The target is HslV, the peptidase subunit of an ATP-dependent protease. The site is a mainly helical surface, where small alanines and larger hydrophobic side chains form a patch bordered by charged residues.

Target sequence: MLKLCRGTSSQIVRSLGLTSNVMLSNKINLQTPKTQNRSFHANTSFKFKEMHGTTVLCVRKNNQVALVADGQVTQGHCVVKGNARKLRTIGNKVIAGFAGSTADAIALFEKLEQKIDAHPGQLKRACVNLAKEWRTDKYLRKLDAVLVVADKDESLLISGTGDVLEPPTGVLGIGSGGEYAVAAATALMEFEQLSAEDVANRAMKIAADICIYTNSNFTRLNIRNDGLIEQNETYPVITPVE

Starting minibinder, 69 residues: MDNIINILKLISDSGASPKEQIKALIYILARLEVKMEENDDNEEIKEIVKYIMEMIKEVMKKIEDEDDS

Folding the sequences together gives this model.
Amino acid sequence: MLKLCRGTSSQIVRSLGLTSNVMLSNKINLQTPKTQNRSFHANTSFKFKEMHGTTVLCVRKNNQVALVADGQVTQGHCVVKGNARKLRTIGNKVIAGFAGSTADAIALFEKLEQKIDAHPGQLKRACVNLAKEWRTDKYLRKLDAVLVVADKDESLLISGTGDVLEPPTGVLGIGSGGEYAVAAATALMEFEQLSAEDVANRAMKIAADICIYTNSNFTRLNIRNDGLIEQNETYPVITPVE
Amino acid sequence: MDNIINILKLISDSGASPKEQIKALIYILARLEVKMEENDDNEEIKEIVKYIMEMIKEVMKKIEDEDDS
């Protein structure tokens, strides 16, 4: 007679459903170009399918936000940088991270800042306006990036497909190790004693141990309960299991 | 403890894709690491964590083989 532990079995199903069925996974297709044509052209999709080397995780818990990114940039099969800075502040109230081309992300952040200035205190509206322009503008729609943005009230994923996603769980992940970081963070959200920063940093450590395209040279931005942005350069070392 | 091992077998035998299996294993791993920090004499948990990491490595090899083919 098989006995399943109801709590553990439920957690496994929820984790699988949250990671595979959350709109986030449908919107991370930007790292796998949509070039499913029957053309025999040189298949740049293969190179984009092999594009790796960014993991960004955003955790919202107890009115705090922790945004963590690794430092690795990989082109094809080569690590080209280990200390890339993938996080930005926008004004004094918004934190953001990106996956994809740095040049493309800079261009998108400049546009996003304009939208934020036009819609003070309305981050979701600014992001929707950016996503619309990104999808429809002849130049912008060619850009290969995915953005995560947050303020004290909202955390959003923005893609070039015109989608703006807000997860129900308070966890957003992008990039090659994003699914692994999200799975770990989702599990850790159930521990009341862990802060948003604790969840984000522990989850990123696990992603770095598993994903060869994720290193442990993390950068961090936090939003406190009062809305103040903090740049944390250190976090207590989480000892690996031996 | 037996319950955790049974769940790990269910994941392996589930027919889920390699990526789904890894995400389930990561979910369990993350929770066990918290419990391990809470208990000083947790040799059984340490053994399970090592076993999960080996399972993850094996599943990651399957993903790499599929991407190379």

None of these binders was made or assayed, so all structures and outcomes are predictions.

Binder helix 2 provides most of the starting interface. Its I26 rests against target Y180, A183, A184 and I210, while I22, Y27, A30 and V34 extend the packing. Binder K19, R31 and E37 form salt bridges with target E179, E190 and R202, respectively. Each design is made from the best so far, called the baseline, and compared with it. Residues belong to the binder unless marked as the target's.

## Design 1

Replacing K with M at position 23, in helix 2, is predicted to be helpful. The lysine touches only target A183, whereas methionine, in a shifted pose, also reaches target F40, E179 and Y180. An uncharged side chain plausibly suits this largely nonpolar spot better. This design becomes the baseline.

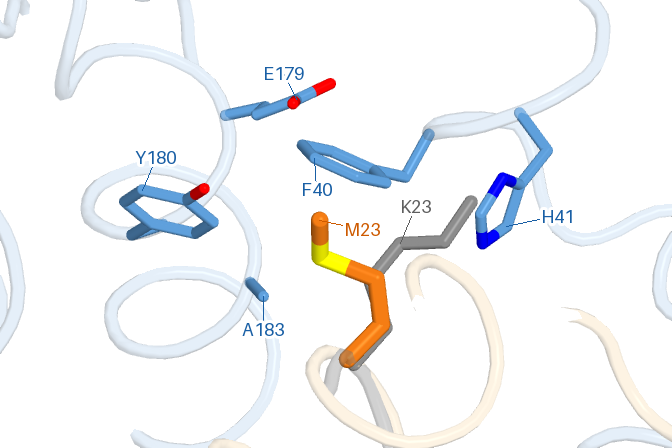
K to M at position 23, with the old side chain gray, the new one orange, and target F40, H41, E179, Y180 and A183 blue. Each close-up shows one of several predicted models, with close polar atoms joined by dashes; the text counts only contacts that most of the models share.

## Design 2

Together, I to F at position 5, Y to N at 27, E to L at 38 and E to P at 44 leave predicted binding about the same. Hydrogen bonds to target E190, Q193 and T8 disappear, while F5 gains contact with target L2. Gains and losses may offset each other, and the baseline stays.

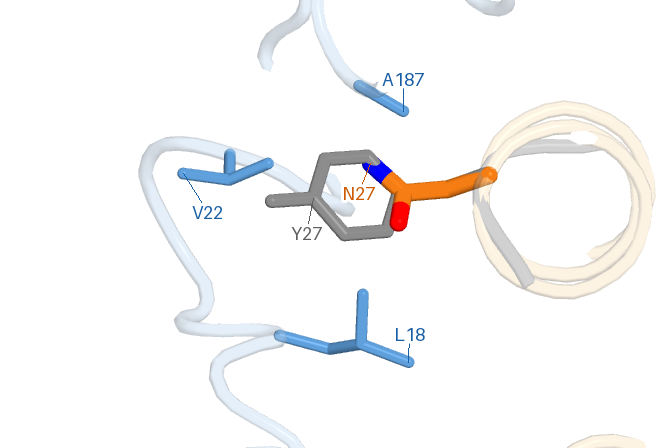
Y to N at position 27, near target L18, V22 and A187.

## Design 3

K to R at position 19, in helix 2, is predicted to be harmless but is not adopted. Both positively charged side chains lie against target E179 and form a salt bridge with it.

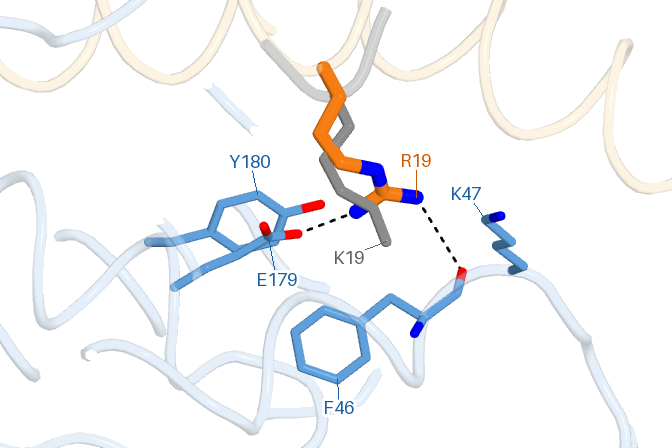
K to R at position 19, beside target E179 and Y180.

## Design 4

With R to Y at position 31, expected affinity hardly moves, and the baseline stands. Tyrosine keeps this helix 2 position against target F191 but gives up target A187 and the salt bridge to target E190. Y27 also loses its hydrogen bond to that glutamate, suggesting that these polar links are dispensable.

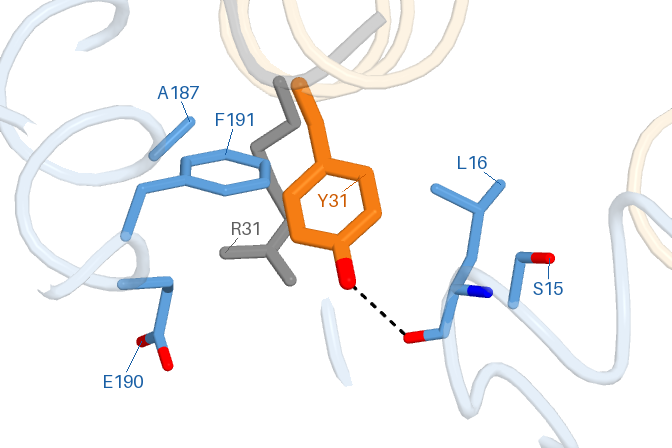
R to Y at position 31, with target A187, E190 and F191.

## Design 5

D to T at position 2, in helix 1, is computed to be neutral and is not kept. Aspartate only grazes target S9, while threonine brings a backbone hydrogen bond to it. A bond so near the chain's end may add little.

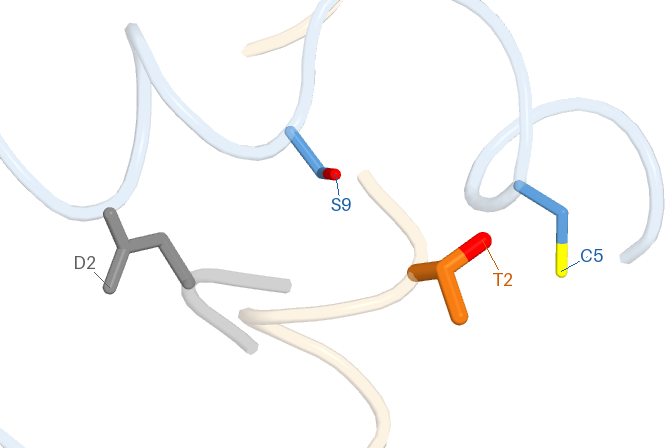
D to T at position 2, near target C5 and S9.

## Design 6

D to E at position 2 has no clear effect on predicted binding. The longer acid finds no lasting partner in place of the faint contact with target S9. The baseline retains D2.

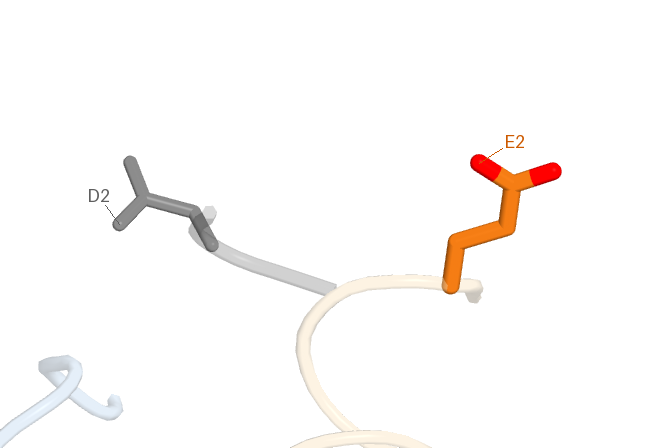
D to E at position 2, with no target residue close enough to show.

## Design 7

I to F at position 26, in helix 2, is expected to reduce affinity sharply. Phenylalanine retains target Y180 and I210 but trades target A183 and A184 for target I206 and A207. The ring probably cannot fit where isoleucine sits over the alanines, and so displaces the binder. New contacts with target H77 and C211 do not compensate, and I26 stays.

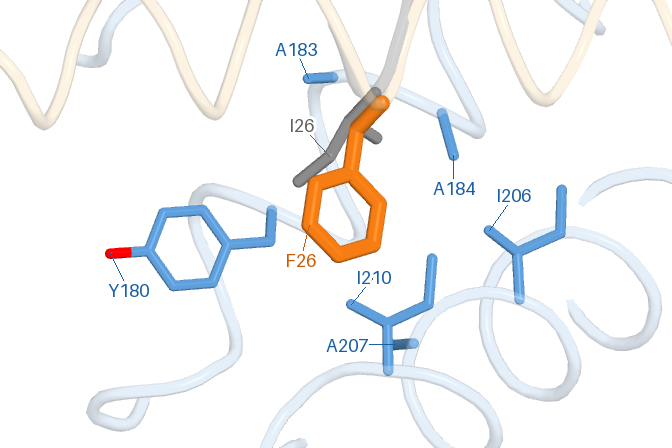
I to F at position 26, among target Y180, A183, A184, I206, A207 and I210.

## Design 8

Predicted binding is far weaker with I to K at position 26, which is discarded. The binder cannot be placed reliably, so its contacts are unknown. A likely cause is the cost of burying a charge in the hydrophobic patch that isoleucine fills.

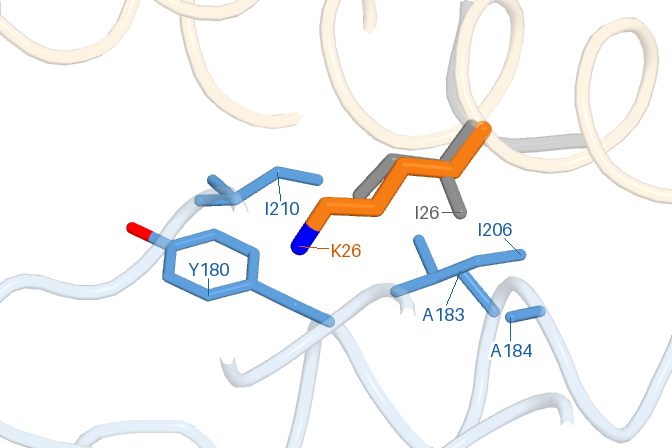
I to K at position 26, overlaid on the baseline pose near target Y180, A183, A184 and I210.

## Design 9

The combination of D to E at position 13, K to R at 19, R to K at 31 and M to N at 53 is expected to enhance affinity. As the pose shifts, K31 preserves arginine's contacts with target A187, E190 and F191 and adds a hydrogen bond to the backbone of target L16. R19 maintains the salt bridge to target E179, N53 drops methionine's packing against target D209 and I210, and position 13 has no stable contact either way. The new bond may contribute, but no replacement can be credited alone. All four enter the baseline.

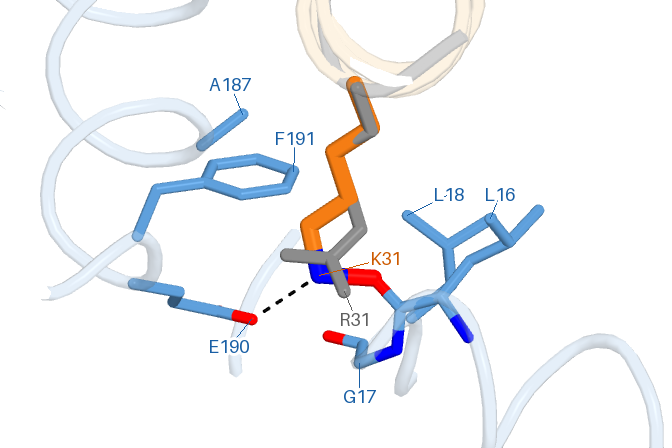
R to K at position 31, with target L16, A187, E190 and F191.

## Design 10

I to Y at position 26, K to L at 31, E to Y at 37 and M to Y at 60 are jointly computed to be highly unfavorable, and are dropped. No dependable pose emerges. The replacements remove the charges that pair with target E190 and R202, and put rings at two positions that meet target Y180 and I210. Crowding and lost salt bridges could both matter.

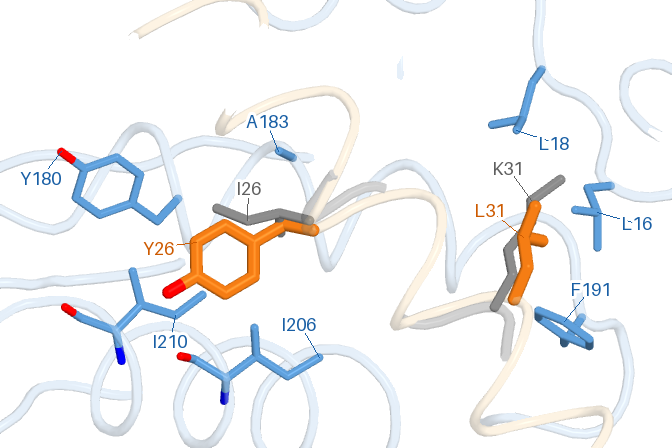
I to Y at position 26 and K to L at 31, overlaid on the baseline pose near target L16, Y180, F191 and I210.

## Design 11

A to L at position 16 is expected neither to help nor to hurt, so the baseline holds. The pose moves, but neither side chain at this loop position consistently reaches the target.

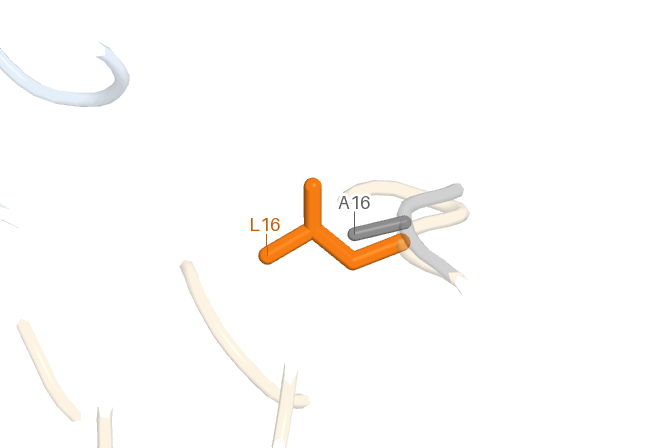
A to L at position 16, with no target residue near enough to draw.

## Design 12

Combining N to K at position 6, E to M at 38, E to N at 47 and E to R at 64 is predicted to be harmless, with no gain to carry forward. Positions 6, 47 and 64 have little or no target contact before or after. M38 loses glutamate's hydrogen bond to target Q193, which again appears optional.

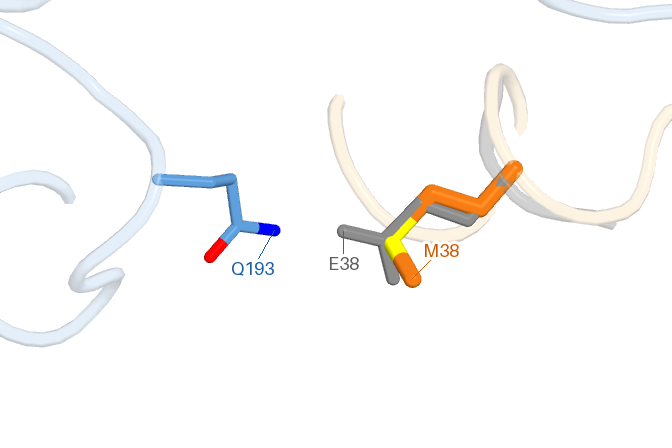
E to M at position 38, beside target Q193.

## Design 13

After K to A at position 57, predicted binding is essentially unchanged, and the baseline remains. Neither residue at this helix 3 position engages the target steadily, so shortening it presumably costs little.

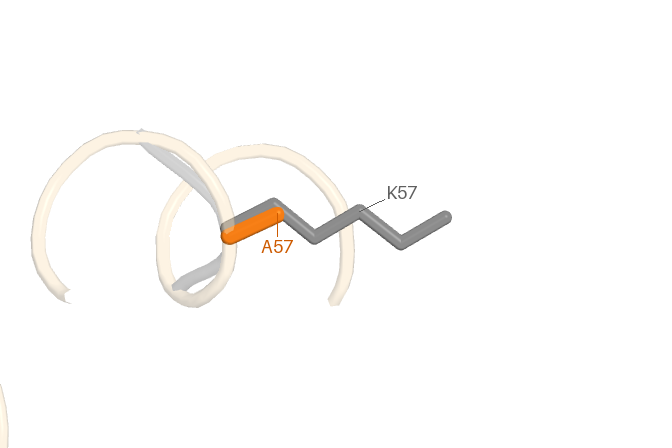
K to A at position 57, with no target residue within drawing range.

## Design 14

N to T at position 3, E to I at 33, I to P at 63 and E to L at 64 are together predicted to be very harmful, and none is kept. In the baseline, E33 lies against target I206, I63 and E64 merely brush the target, and N3 has no regular partner. The new design has no trustworthy pose. Proline may disrupt helix 3, but its effect is not isolated.

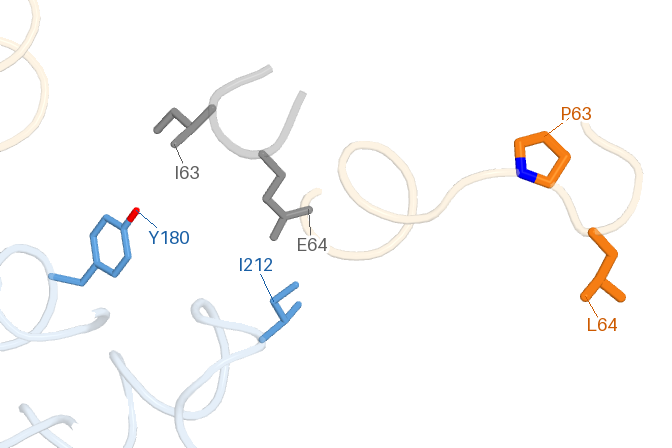
E to L at position 64 and I to P at 63, overlaid on the baseline pose near target Y180 and I212.

## Design 15

A design with I to Y at position 7, M to S at 23, I to F at 26 and D to N at 68 has much weaker predicted binding and is set aside. Y7 gains contacts around target T19, and N68 hydrogen-bonds to target H77. However, S23 leaves target E179 and A183 for target L30, and F26 again loses target A183 and A184. Given design 7, phenylalanine is the leading suspect.

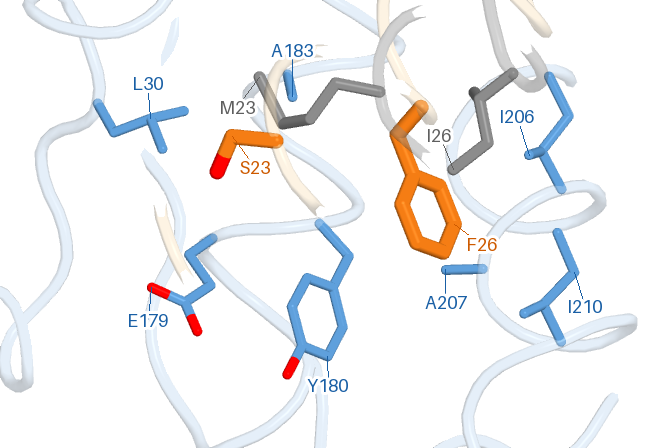
I to F at position 26 and M to S at 23, with target L30, E179, Y180, A183 and I210.

## Design 16

M to A at position 23, A to N at 24, E to K at 33 and E to D at 64 are computed to be neutral overall, leaving the baseline in place. A23 loses most of methionine's packing, N24 skims target I28, K33 still meets target I206, and D64 has no steady partner. In the shifted pose, I4 reaches target V13, and I7 and I28 reach target M23, perhaps making up the loss.

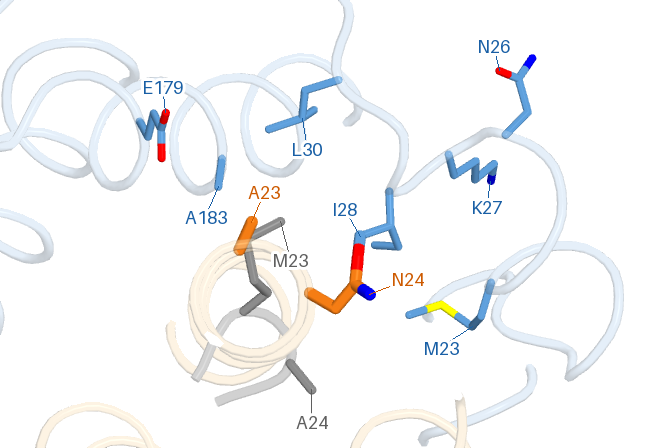
M to A at position 23 and A to N at 24, near target I28, E179 and A183.

## Design 17

I to L at position 26, L to T at 29, K to L at 35 and E to P at 38, all in helix 2, are expected to hurt greatly and are rejected. L26 holds target Y180 and I210 but loses both target alanines, hinting that shape matters even at equal size. T29 and P38 lose touch with target I206 and Q193, while L35 gains target L4 and S15. Proline could also distort the helix, so the cause is uncertain.

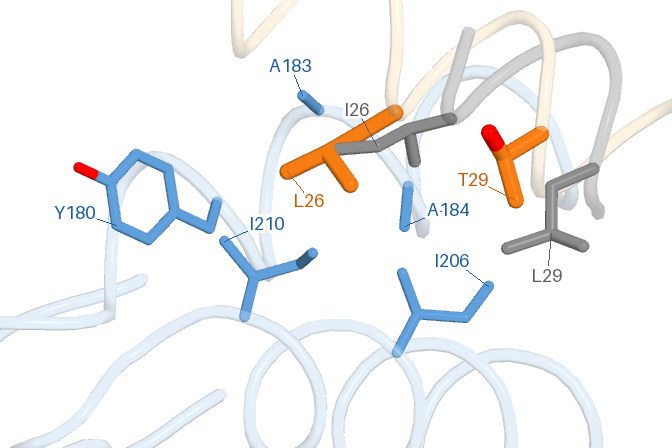
I to L at position 26 and L to T at 29, with target Y180, A183, A184, I206 and I210.

## What the predictions favor

Design 9 is the best overall, with far stronger predicted binding than the start. It carries M23 from design 1, plus E13, R19, K31 and N53.

Final sequence: MDNIINILKLISESGASPREQIMALIYILAKLEVKMEENDDNEEIKEIVKYINEMIKEVMKKIEDEDDS

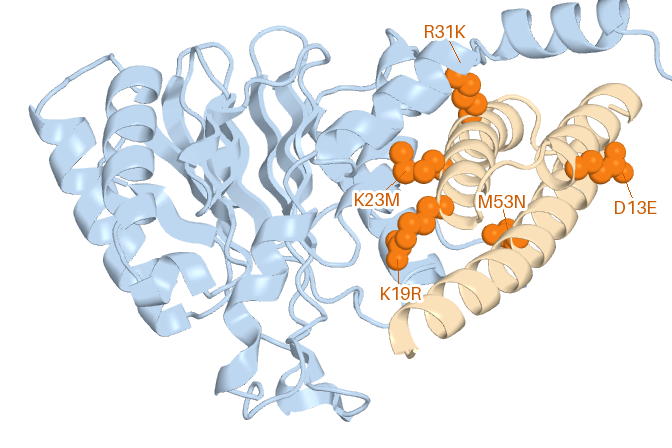
The final complex, with the target pale blue, the binder pale orange and side chains that differ from the start as orange spheres.

The predictions favor a hydrophobic face on helix 2, centered on isoleucine at position 26 over target Y180, A183, A184 and I210. Methionine is preferred to lysine at 23, although alanine is tolerated alongside other replacements. I22, Y27, A30 and V34, with I56 and M60 from helix 3, extend the packing, though none is varied alone.

The polar border seems more forgiving. Either K or R at 19 pairs with target E179. K31 links target E190 and the backbone of target L16, and E37 pairs with target R202, while the hydrogen bond from position 38 appears expendable.

The predictions argue most clearly against a ring or a positive charge at 26. Leucine there, and prolines at 38 or 63, also warrant caution, though that evidence comes only from combined replacements. Extra peripheral contacts do not rescue any design in which position 26 loses its fit against the target's alanines.